# Side-chain changes in a minibinder against a CBS domain-containing protein

The target is a CBS domain-containing protein from Acidobacteriota.

Target sequence (possibly one domain of the protein): MPAIATWWTKSKSNSKRKTTSQEGAVKVREVMSQNPACCTPTDSAQTVAGIMRDRNVGAVPVVADQRSHTLIGMITDRDFCCAVVADGLDPKKTTIEKFISMNPISCREGENIEKCERLMQYHQVRRIPVVDSDDKVIGIVSQADLALHDRPERVSKTVAEISKADRRPSIAA

Starting binder sequence: MKIVEVKGSLLPAYLEVLAALKNGELAEVRIRSLKSGKAKAIVFDPDRPKSAMEIFREMHDFYYNN

Co-folded model of the target and the binder:
């Protein structure tokens, strides 16, 4: 444990040191990529696969419409393989609506990046959409974004957990 | 009350629900499940709000998984 964390847990009587974790903490908005590529439920599987290929990503946030940008789910390359390819569906005629993962994990722009890192570890995902108070997608945080602003040991643990464990089908980096 | 039918895609019906709730109207969504063939009416009340994501999830769960 860093000395600051040890000090906090061992001493209650003289905690006049700056123990508010908000000062100096790196916020999600400081590391996030703004204006991520998003799709809607009526986009074709071919369109979304093109986004994944062109952006080199395994998951795309799904928004209600491009104007409101309200987060409603995620769509993953695994969902494509299991549904479109395995079932022989025509990707030009198939919308992604039925393949959307309905329990998206998200962060707020004002939260500490440590929370996003814990969510990635717990849910075994490499990318987390960032939303505002109205659930509008305003950014995305990747494992690589965290590597630029975090300790190497913590980032290495996150990569190992994602790489070795079963990923949830609806949430993938 | 706004009455909305799901035909082929949830998204048009979902957007009509959001618009109705923003205007303070009840919205009744009529859905026939693609999995079971059963029909259901789901009522959304602007005075008992759900998030946009929760609304889509409820419609999606019935349409594709019930």
């Amino acid at each position: 444990m860093p000395a600051i964390a040890t000090w906090w847990t061992k001493s209650k009587s003289n905690s006049k040191r700056k123990t508010t974790s908000q000062e100096g903490a790196v916020k999600v908005r400081e590391v996030m990529s703004q204006n991520p590529a998003c799709c809607t439920p009526t986009d074709s599987a071919q369109t979304v696969a093109g986004i994944m290929r062109d952006r080199n990503v395994g998951a795309v946030p799904v928004v209600a419409d491009q104007r409101s940008h309200t987060l409603i789910g995620m769509i993953t390359d695994r969902d494509f393989c299991c549904a479109v390819v395995a079932d022989g569906l025509d990707p030009k005629k198939t919308t992604i609506e039925k393949f959307i993962s309905m329990n998206p994990i998200s962060c707020r722009e004002g939260e500490n990046i440590e929370k996003c890192e814990r969510l990635m570890q717990y849910h075994q995902v490499r990318r987390i959409p960032v939303v505002d108070s109205d659930d509008k997608v305003i950014g995305i945080v990747s494992q690589a974004d965290l590597a630029l602003h975090d300790r190497p040991e913590r980032v290495s643990k996150t990569v190992a957990e994602i790489s070795k464990a079963d990923r949830r089908p609806s949430i993938a980096a | 009350m706004k009455i909305v039918e799901v035909k082929g895609s949830l998204l048009p019906a979902y957007l009509e629900v959001l618009a109705a709730l923003k205007n303070g109207e009840l919205a009744e969504v009529r859905i026939r499940s693609l999995k079971s063939g059963k029909a259901k009416a789901i009522v959304f009340d602007p005075d008992r709000p759900k998030s946009a994501m929760e609304i889509f999830r409820e419609m999606h769960d019935f349409y594709y998984n019930n």

All structures and outcomes here are model-based predictions, untested by experiment.

Variant 1. With M53A/R57Q engineered into the binder, the target was predicted to find it a looser partner than the incumbent, the best design so far, which here was the starting sequence. The changes shortened a methionine and removed a positive charge in the binder's second helix. Neither design had a reliable position on the target, so no contact explained the difference.

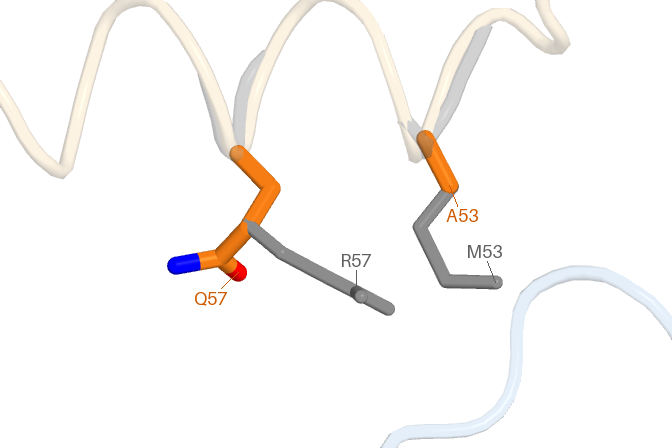
M53A/R57Q, with no target residue near enough to draw; in the close-ups, old side chains are gray, new ones orange and target residues blue. Throughout, dashed lines are the polar contacts of just the one model drawn; the text counts only contacts that most of the models share.

Variant 2. R57L/Y63F would probably have compromised binding. Both changes made the second helix more hydrophobic, replacing a charged side chain with leucine and stripping the hydroxyl from a tyrosine. The model again could not place the binder with confidence, and the starting design was kept.

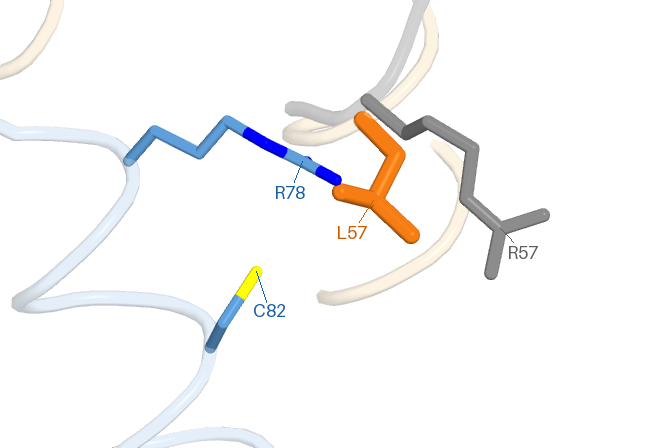
R57L, shown with target Arg78 and Cys82.

Variant 3. The L10I/F56L variant was a weaker predicted binder than the incumbent. It moved a branch closer to the backbone in the first helix and exchanged an aromatic ring for a smaller aliphatic group in the second. The binding mode remained uncertain, leaving the cause unknown.

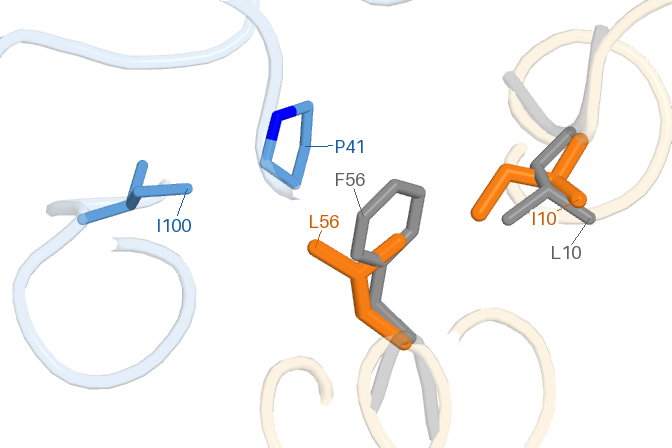
L10I/F56L, shown with target Pro41 and Ile100.

Variant 4. Given R57H/H60E, the binder was expected to make a looser partner for the target. Losing an arginine and gaining a glutamate made its second helix more negative, but no dependable arrangement emerged in which to judge charge pairing.

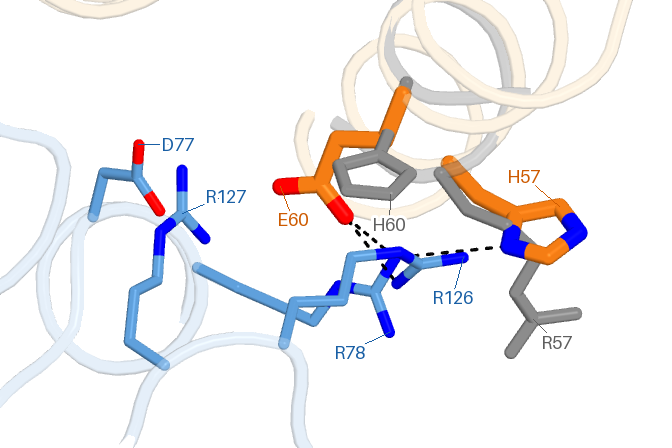
R57H/H60E, shown with target Asp77, Arg78, Arg126 and Arg127.

Variant 5. Had F56S/H60P been adopted, binding would probably have suffered. Serine removed a large hydrophobic surface from the second helix, and proline lacks the backbone NH that helical hydrogen bonding requires. Either might have been costly, although there was no credible interface to show it.

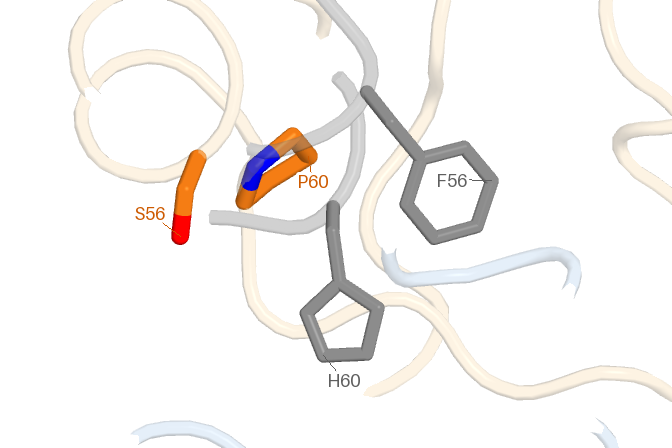
F56S/H60P, with no target residue within drawing range.

Variant 6. S9P/L10W gave a weaker binder than the incumbent in the prediction. Proline restricted the binder loop leading into the first helix, and tryptophan added bulk beside it. The variant found no convincing place on the target and was set aside.

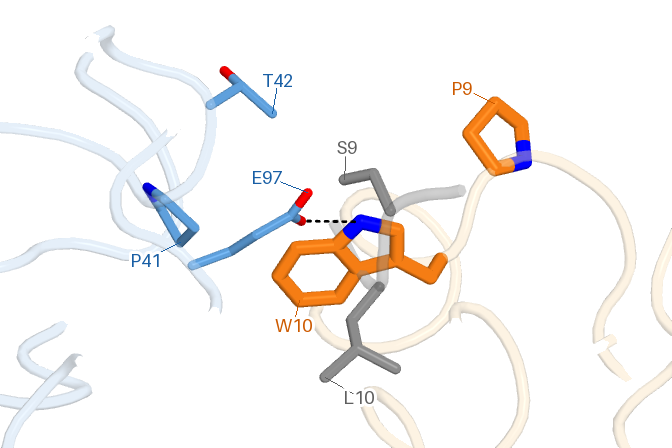
S9P/L10W, shown with target Pro41, Thr42 and Glu97.

Variant 7. With L11R/H60Y built in, the target was predicted to hold the binder more loosely. The first helix received a long, positive side chain and the second a larger aromatic ring. Placement was still too uncertain for either to be assessed.

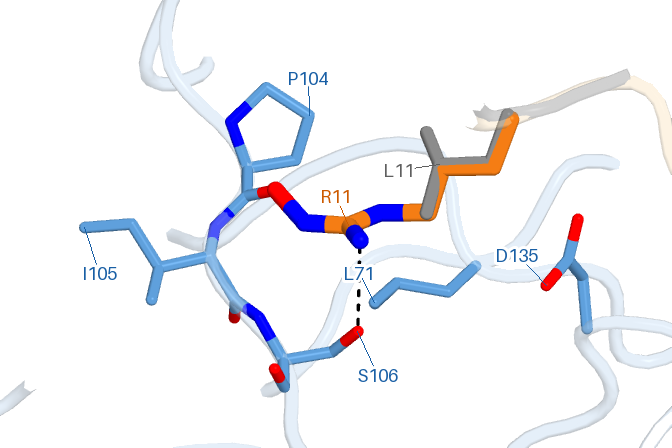
L11R, shown with target Leu71, Pro104, Ile105, Ser106 and Asp135.

Variant 8. Making R57Q/H60S would probably have impaired binding. Both replacements in the second helix were neutral, polar and smaller than the originals. No trustworthy contacts appeared to account for the result, and the starting design remained the incumbent.

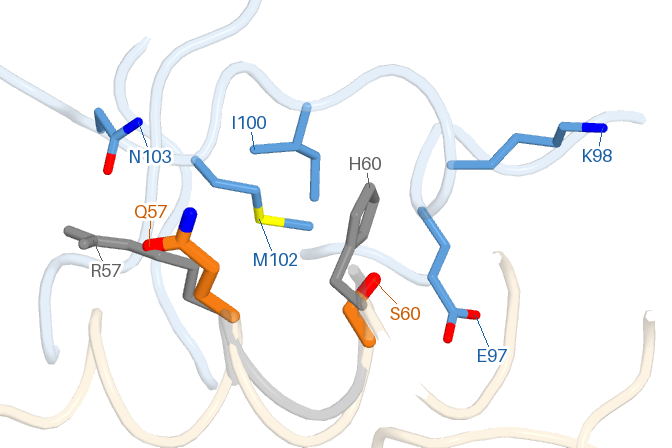
R57Q/H60S, shown with target Glu97, Lys98, Ile100, Met102 and Asn103.

Variant 9. The Y14F/M53Q variant was predicted to be a far stronger binder than the incumbent, and replaced it. The binder now took up a defined position. Phe14, in its first helix, lay against target Ala64 and the strand residue Ile72, a nonpolar surface that plausibly suited a ring without a hydroxyl. Gln53, in its second helix, touched target Leu71, Ile72 and Pro104, and its amide hydrogen-bonded to the Leu71 backbone. Because the changes came together, neither could be credited alone.

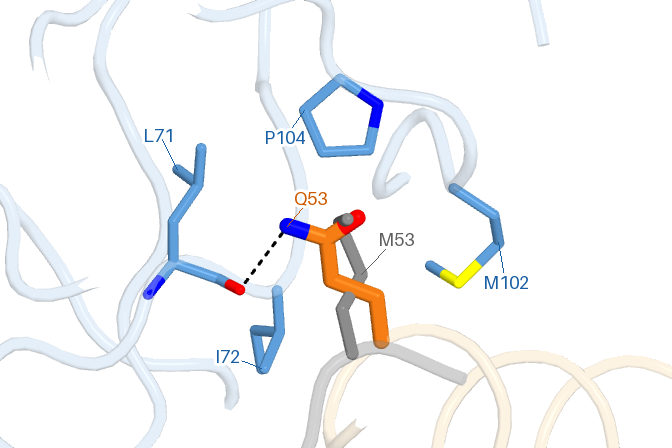
M53Q, shown with target Leu71, Ile72, Met102 and Pro104.

Variant 10. Once L11I/R57K was introduced, the target was expected to find the binder a looser partner. Binder Leu11 had touched target Pro41, Thr42 and Ala64 and made a backbone hydrogen bond to Glu97; isoleucine kept only Pro41 and Ala64. Binder Lys57 stayed against target Met102 and Asn103 but lacked the arginine's hydrogen bond to Asn103. Elsewhere, binder Phe56 lost target Pro41 and Ile100, while binder Gln53 reached target Asp135. These conservative changes seemed to have unsettled the fit beyond their own positions.

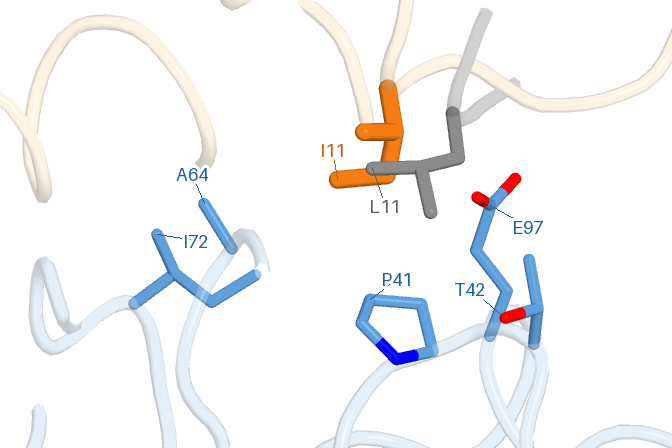
L11I, shown with target Pro41, Thr42, Ala64, Ile72 and Glu97.

Variant 11. L15I/F56Y would probably have compromised binding severely. In the incumbent, binder Leu15 rested on target Ala64, and binder Phe56 sat among target Pro41, Ile72, Ile100 and Met102. The variant could no longer be placed reliably. A hydroxyl may have been expensive to bury in that hydrophobic patch, though isoleucine, which favors helices less than leucine, could also have contributed.

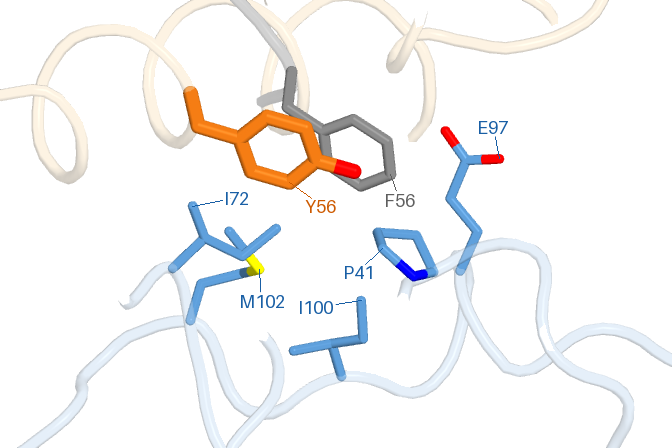
F56Y, shown with target Pro41, Ile72, Glu97, Ile100 and Met102.

Variant 12. The A52I/F56E variant was a far weaker predicted binder than the incumbent. Binder Ala52, in the second helix, had only grazed target Thr70 and Ile72, and isoleucine added bulk there. Glutamate brought a charge to the hydrophobic site of binder Phe56. The defined binding mode disappeared, perhaps through crowding, the cost of drawing a carboxylate out of water, or both.

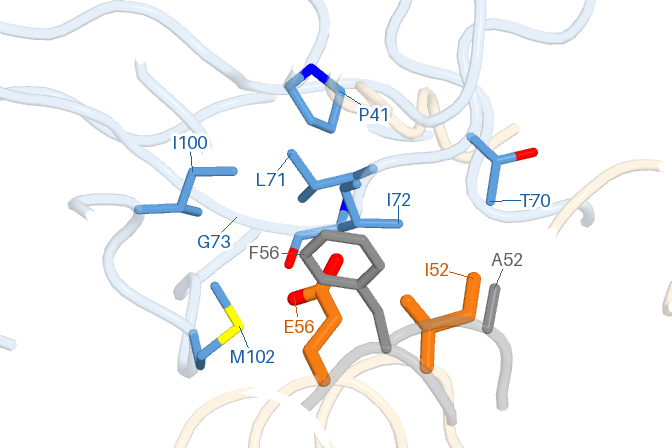
A52I/F56E laid onto the earlier design's pose, with target Pro41, Thr70, Ile72, Ile100 and Met102.

Variant 13. With Q53N/H60E in place, the target was predicted to find the binder a much looser partner, with no settled position. Asparagine shortened the side chain that had reached the backbone of target Leu71. Binder His60 had hydrogen-bonded to the backbone of the target's helical residues Glu97 and Lys98 while touching Lys98 and Met102. Glutamate cannot ordinarily donate to backbone carbonyls and might also have been repelled by Glu97, but its share of the loss was unknown.

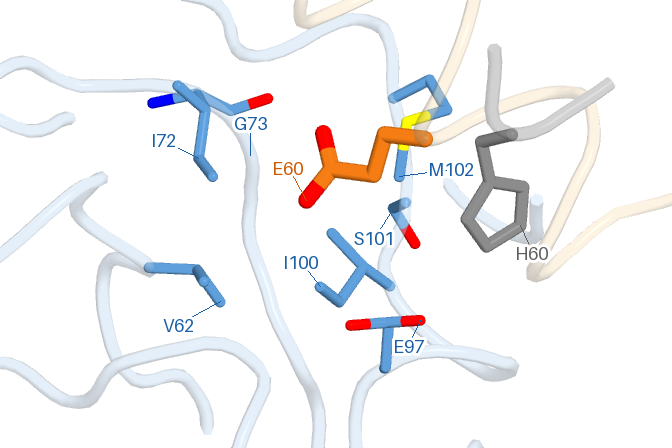
H60E laid onto the earlier design's pose, with target Ile72, Glu97, Ile100 and Met102.

Variant 14. Had F56M/H60Q been made, binding would probably have been greatly weakened. Methionine kept binder position 56 hydrophobic and glutamine kept position 60 capable of hydrogen bonding, yet the model lost confidence in the complex. Replacing both rings with flexible chains may have left the second helix too little anchorage on the target around Met102.

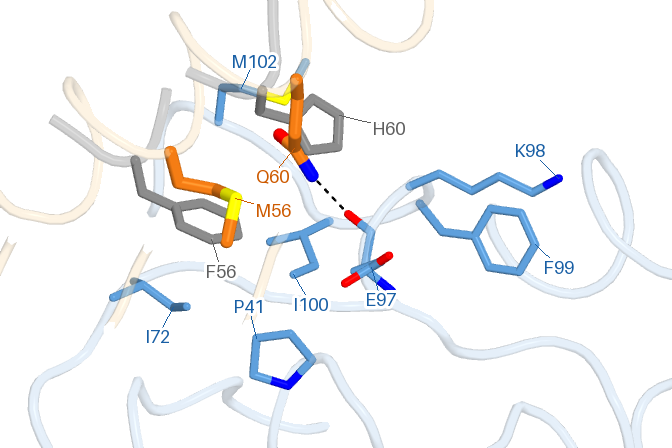
F56M/H60Q, shown with target Pro41, Ile72, Glu97, Lys98, Ile100 and Met102.

Variant 15. F14W/Q53N yielded a far weaker binder than the incumbent, according to the model, and left no dependable interface. Tryptophan may have been too large for the space that binder Phe14 filled beside target Ala64 and Ile72. Asparagine at binder position 53 was again paired with another change, so its own effect stayed unresolved.

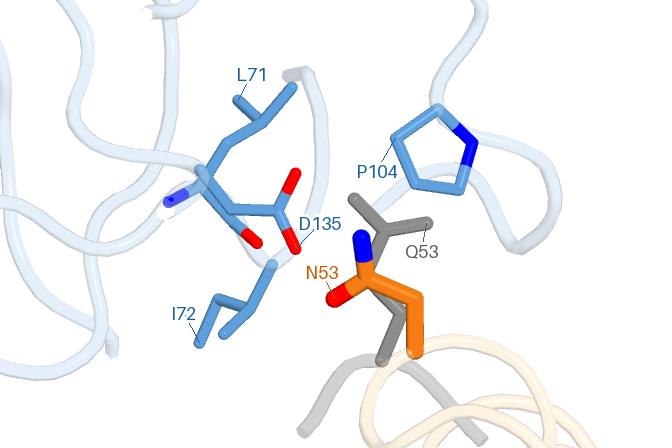
Q53N, shown with target Leu71, Ile72, Pro104 and Asp135.

Variant 16. With L11H/L34K engineered in, the target was predicted to find the binder a tighter partner, and this variant became the incumbent. Binder His11 kept the leucine's contacts with target Pro41 and Thr42 and its backbone bond to Glu97. It also reached target Thr40 and formed hydrogen bonds to Thr42 and the Ala64 backbone. A ring that both packs and hydrogen-bonds appeared well suited to these partly polar loops. Binder position 34, in a loop, had no lasting target contact before or after, making His11 the likelier, though unproven, source of the gain.

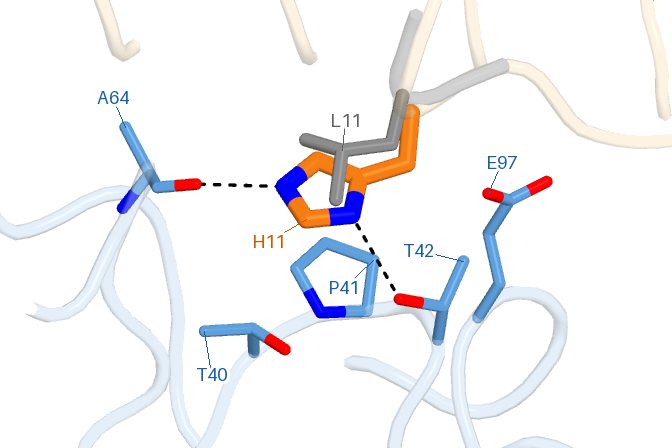
L11H, shown with target Thr40, Pro41, Thr42, Ala64 and Glu97.

Variant 17. L10N/A52V would probably have compromised binding badly. Binder Asn10 retained the backbone hydrogen bond to target Glu97 but lost the leucine's packing against that residue. Binder Val52 settled against target Thr70, which alanine had only brushed. Binder Leu15 and His60 also gained contact with target Asp65 and Glu97, respectively. These modest shifts did not explain so large a loss; the lower helix propensity of both new residues may have mattered.

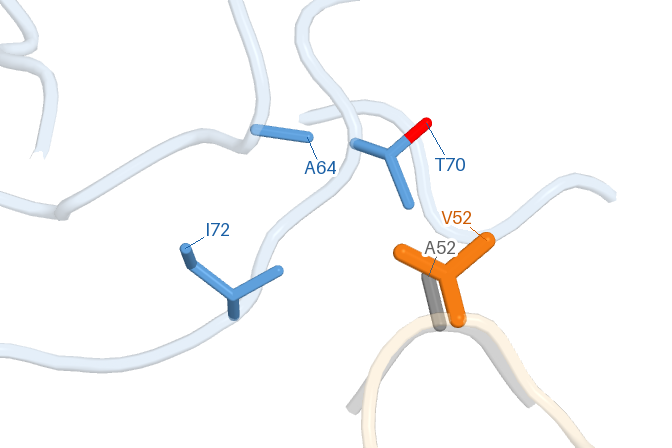
A52V, shown with target Ala64, Thr70 and Ile72.

Variant 18. The F56M/R57Y variant was about the same as the incumbent in predicted binding and did not displace it. Binder Met56 touched only target Met102, giving up the phenylalanine's contacts with Pro41, Ile72 and Ile100. Binder Tyr57 lay against target Met102, as arginine had. Phe56 was therefore replaceable in this setting. The contrast with variant 14 might reflect the retained His60, the added His11 or compensation by the tyrosine.

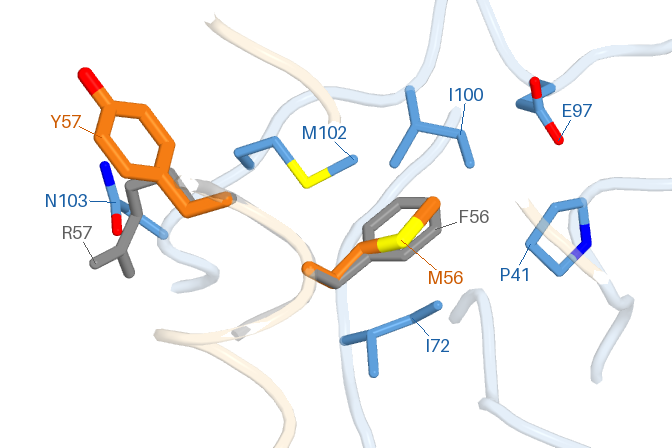
F56M/R57Y, shown with target Pro41, Ile72, Ile100, Met102 and Asn103.

Variant 19. Given L18R/Q53A, the binder was expected to make a tighter partner for the target, and the variant became the incumbent. Leu18, in the binder's first helix, had scarcely reached target Ala64. Arginine lay along target Ala64 and Thr70, formed a salt bridge with Asp65 and hydrogen-bonded to Ser68 and Thr70. Binder Ala53 kept target Ile72 and Pro104 but gave up Leu71 and its backbone bond, and binder Leu15 lost target Ala64. The arginine's match to this polar, acidic loop plausibly outweighed those losses, although neither change was tried alone. The glutamine's hydrogen bond was evidently dispensable here.

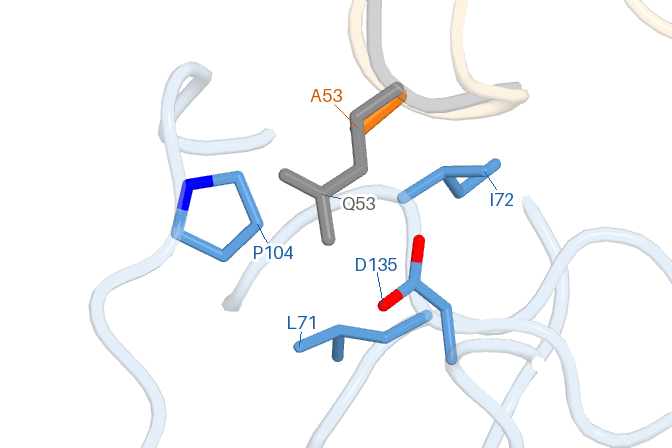
Q53A, shown with target Leu71, Ile72, Pro104 and Asp135.

Variant 19 was the best design overall. It differed from the start by L11H/Y14F/L18R/L34K/M53A, had a confidently modelled interface and was predicted to bind far better.

Final binder sequence: MKIVEVKGSLHPAFLEVRAALKNGELAEVRIRSKKSGKAKAIVFDPDRPKSAAEIFREMHDFYYNN

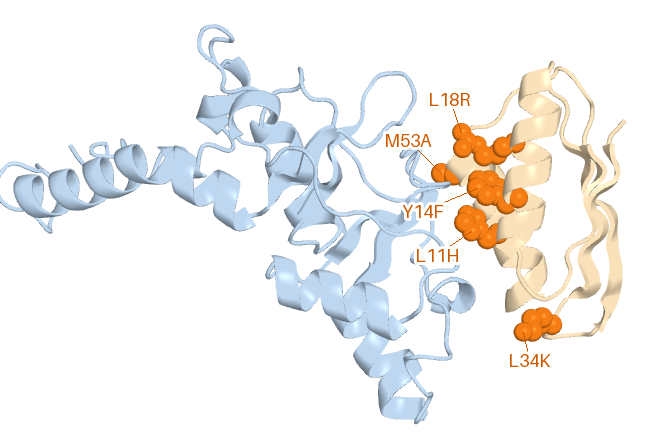
The whole final complex, with the target pale blue, the binder pale orange and the side chains that differ from the start as orange spheres.

For this target, the predictions favored a hydrophobic center with hydrogen-bonding groups around it. At the center, binder Phe14 covered target Ala64 and Ile72, and binder Phe56 met target Pro41, Ile72, Ile100 and Met102, although methionine could serve at 56 alongside Tyr57. Alanine sufficed at binder position 53, against target Ile72 and Pro104.

At the edges, the favored side chains were histidine at binder position 11, for target Thr42 and the Ala64 backbone, and a long, positive arginine at 18, for target Asp65, Ser68 and Thr70. Binder Arg57 lay against target Met102 and hydrogen-bonded to Asn103. Target Glu97 drew hydrogen bonds from binder Ser9 and Tyr64 and from the backbone at binder positions 10 and 11, while binder His60 bonded to the backbone of target Glu97 and Lys98.

The predictions disfavored variants with a polar or charged group at binder position 56, tryptophan at 14, larger branched residues at 52, asparagine at 53, or a replacement for Leu10 or His60. Each of these came with a second change, so they are cautions about combinations and fall short of rules for single positions.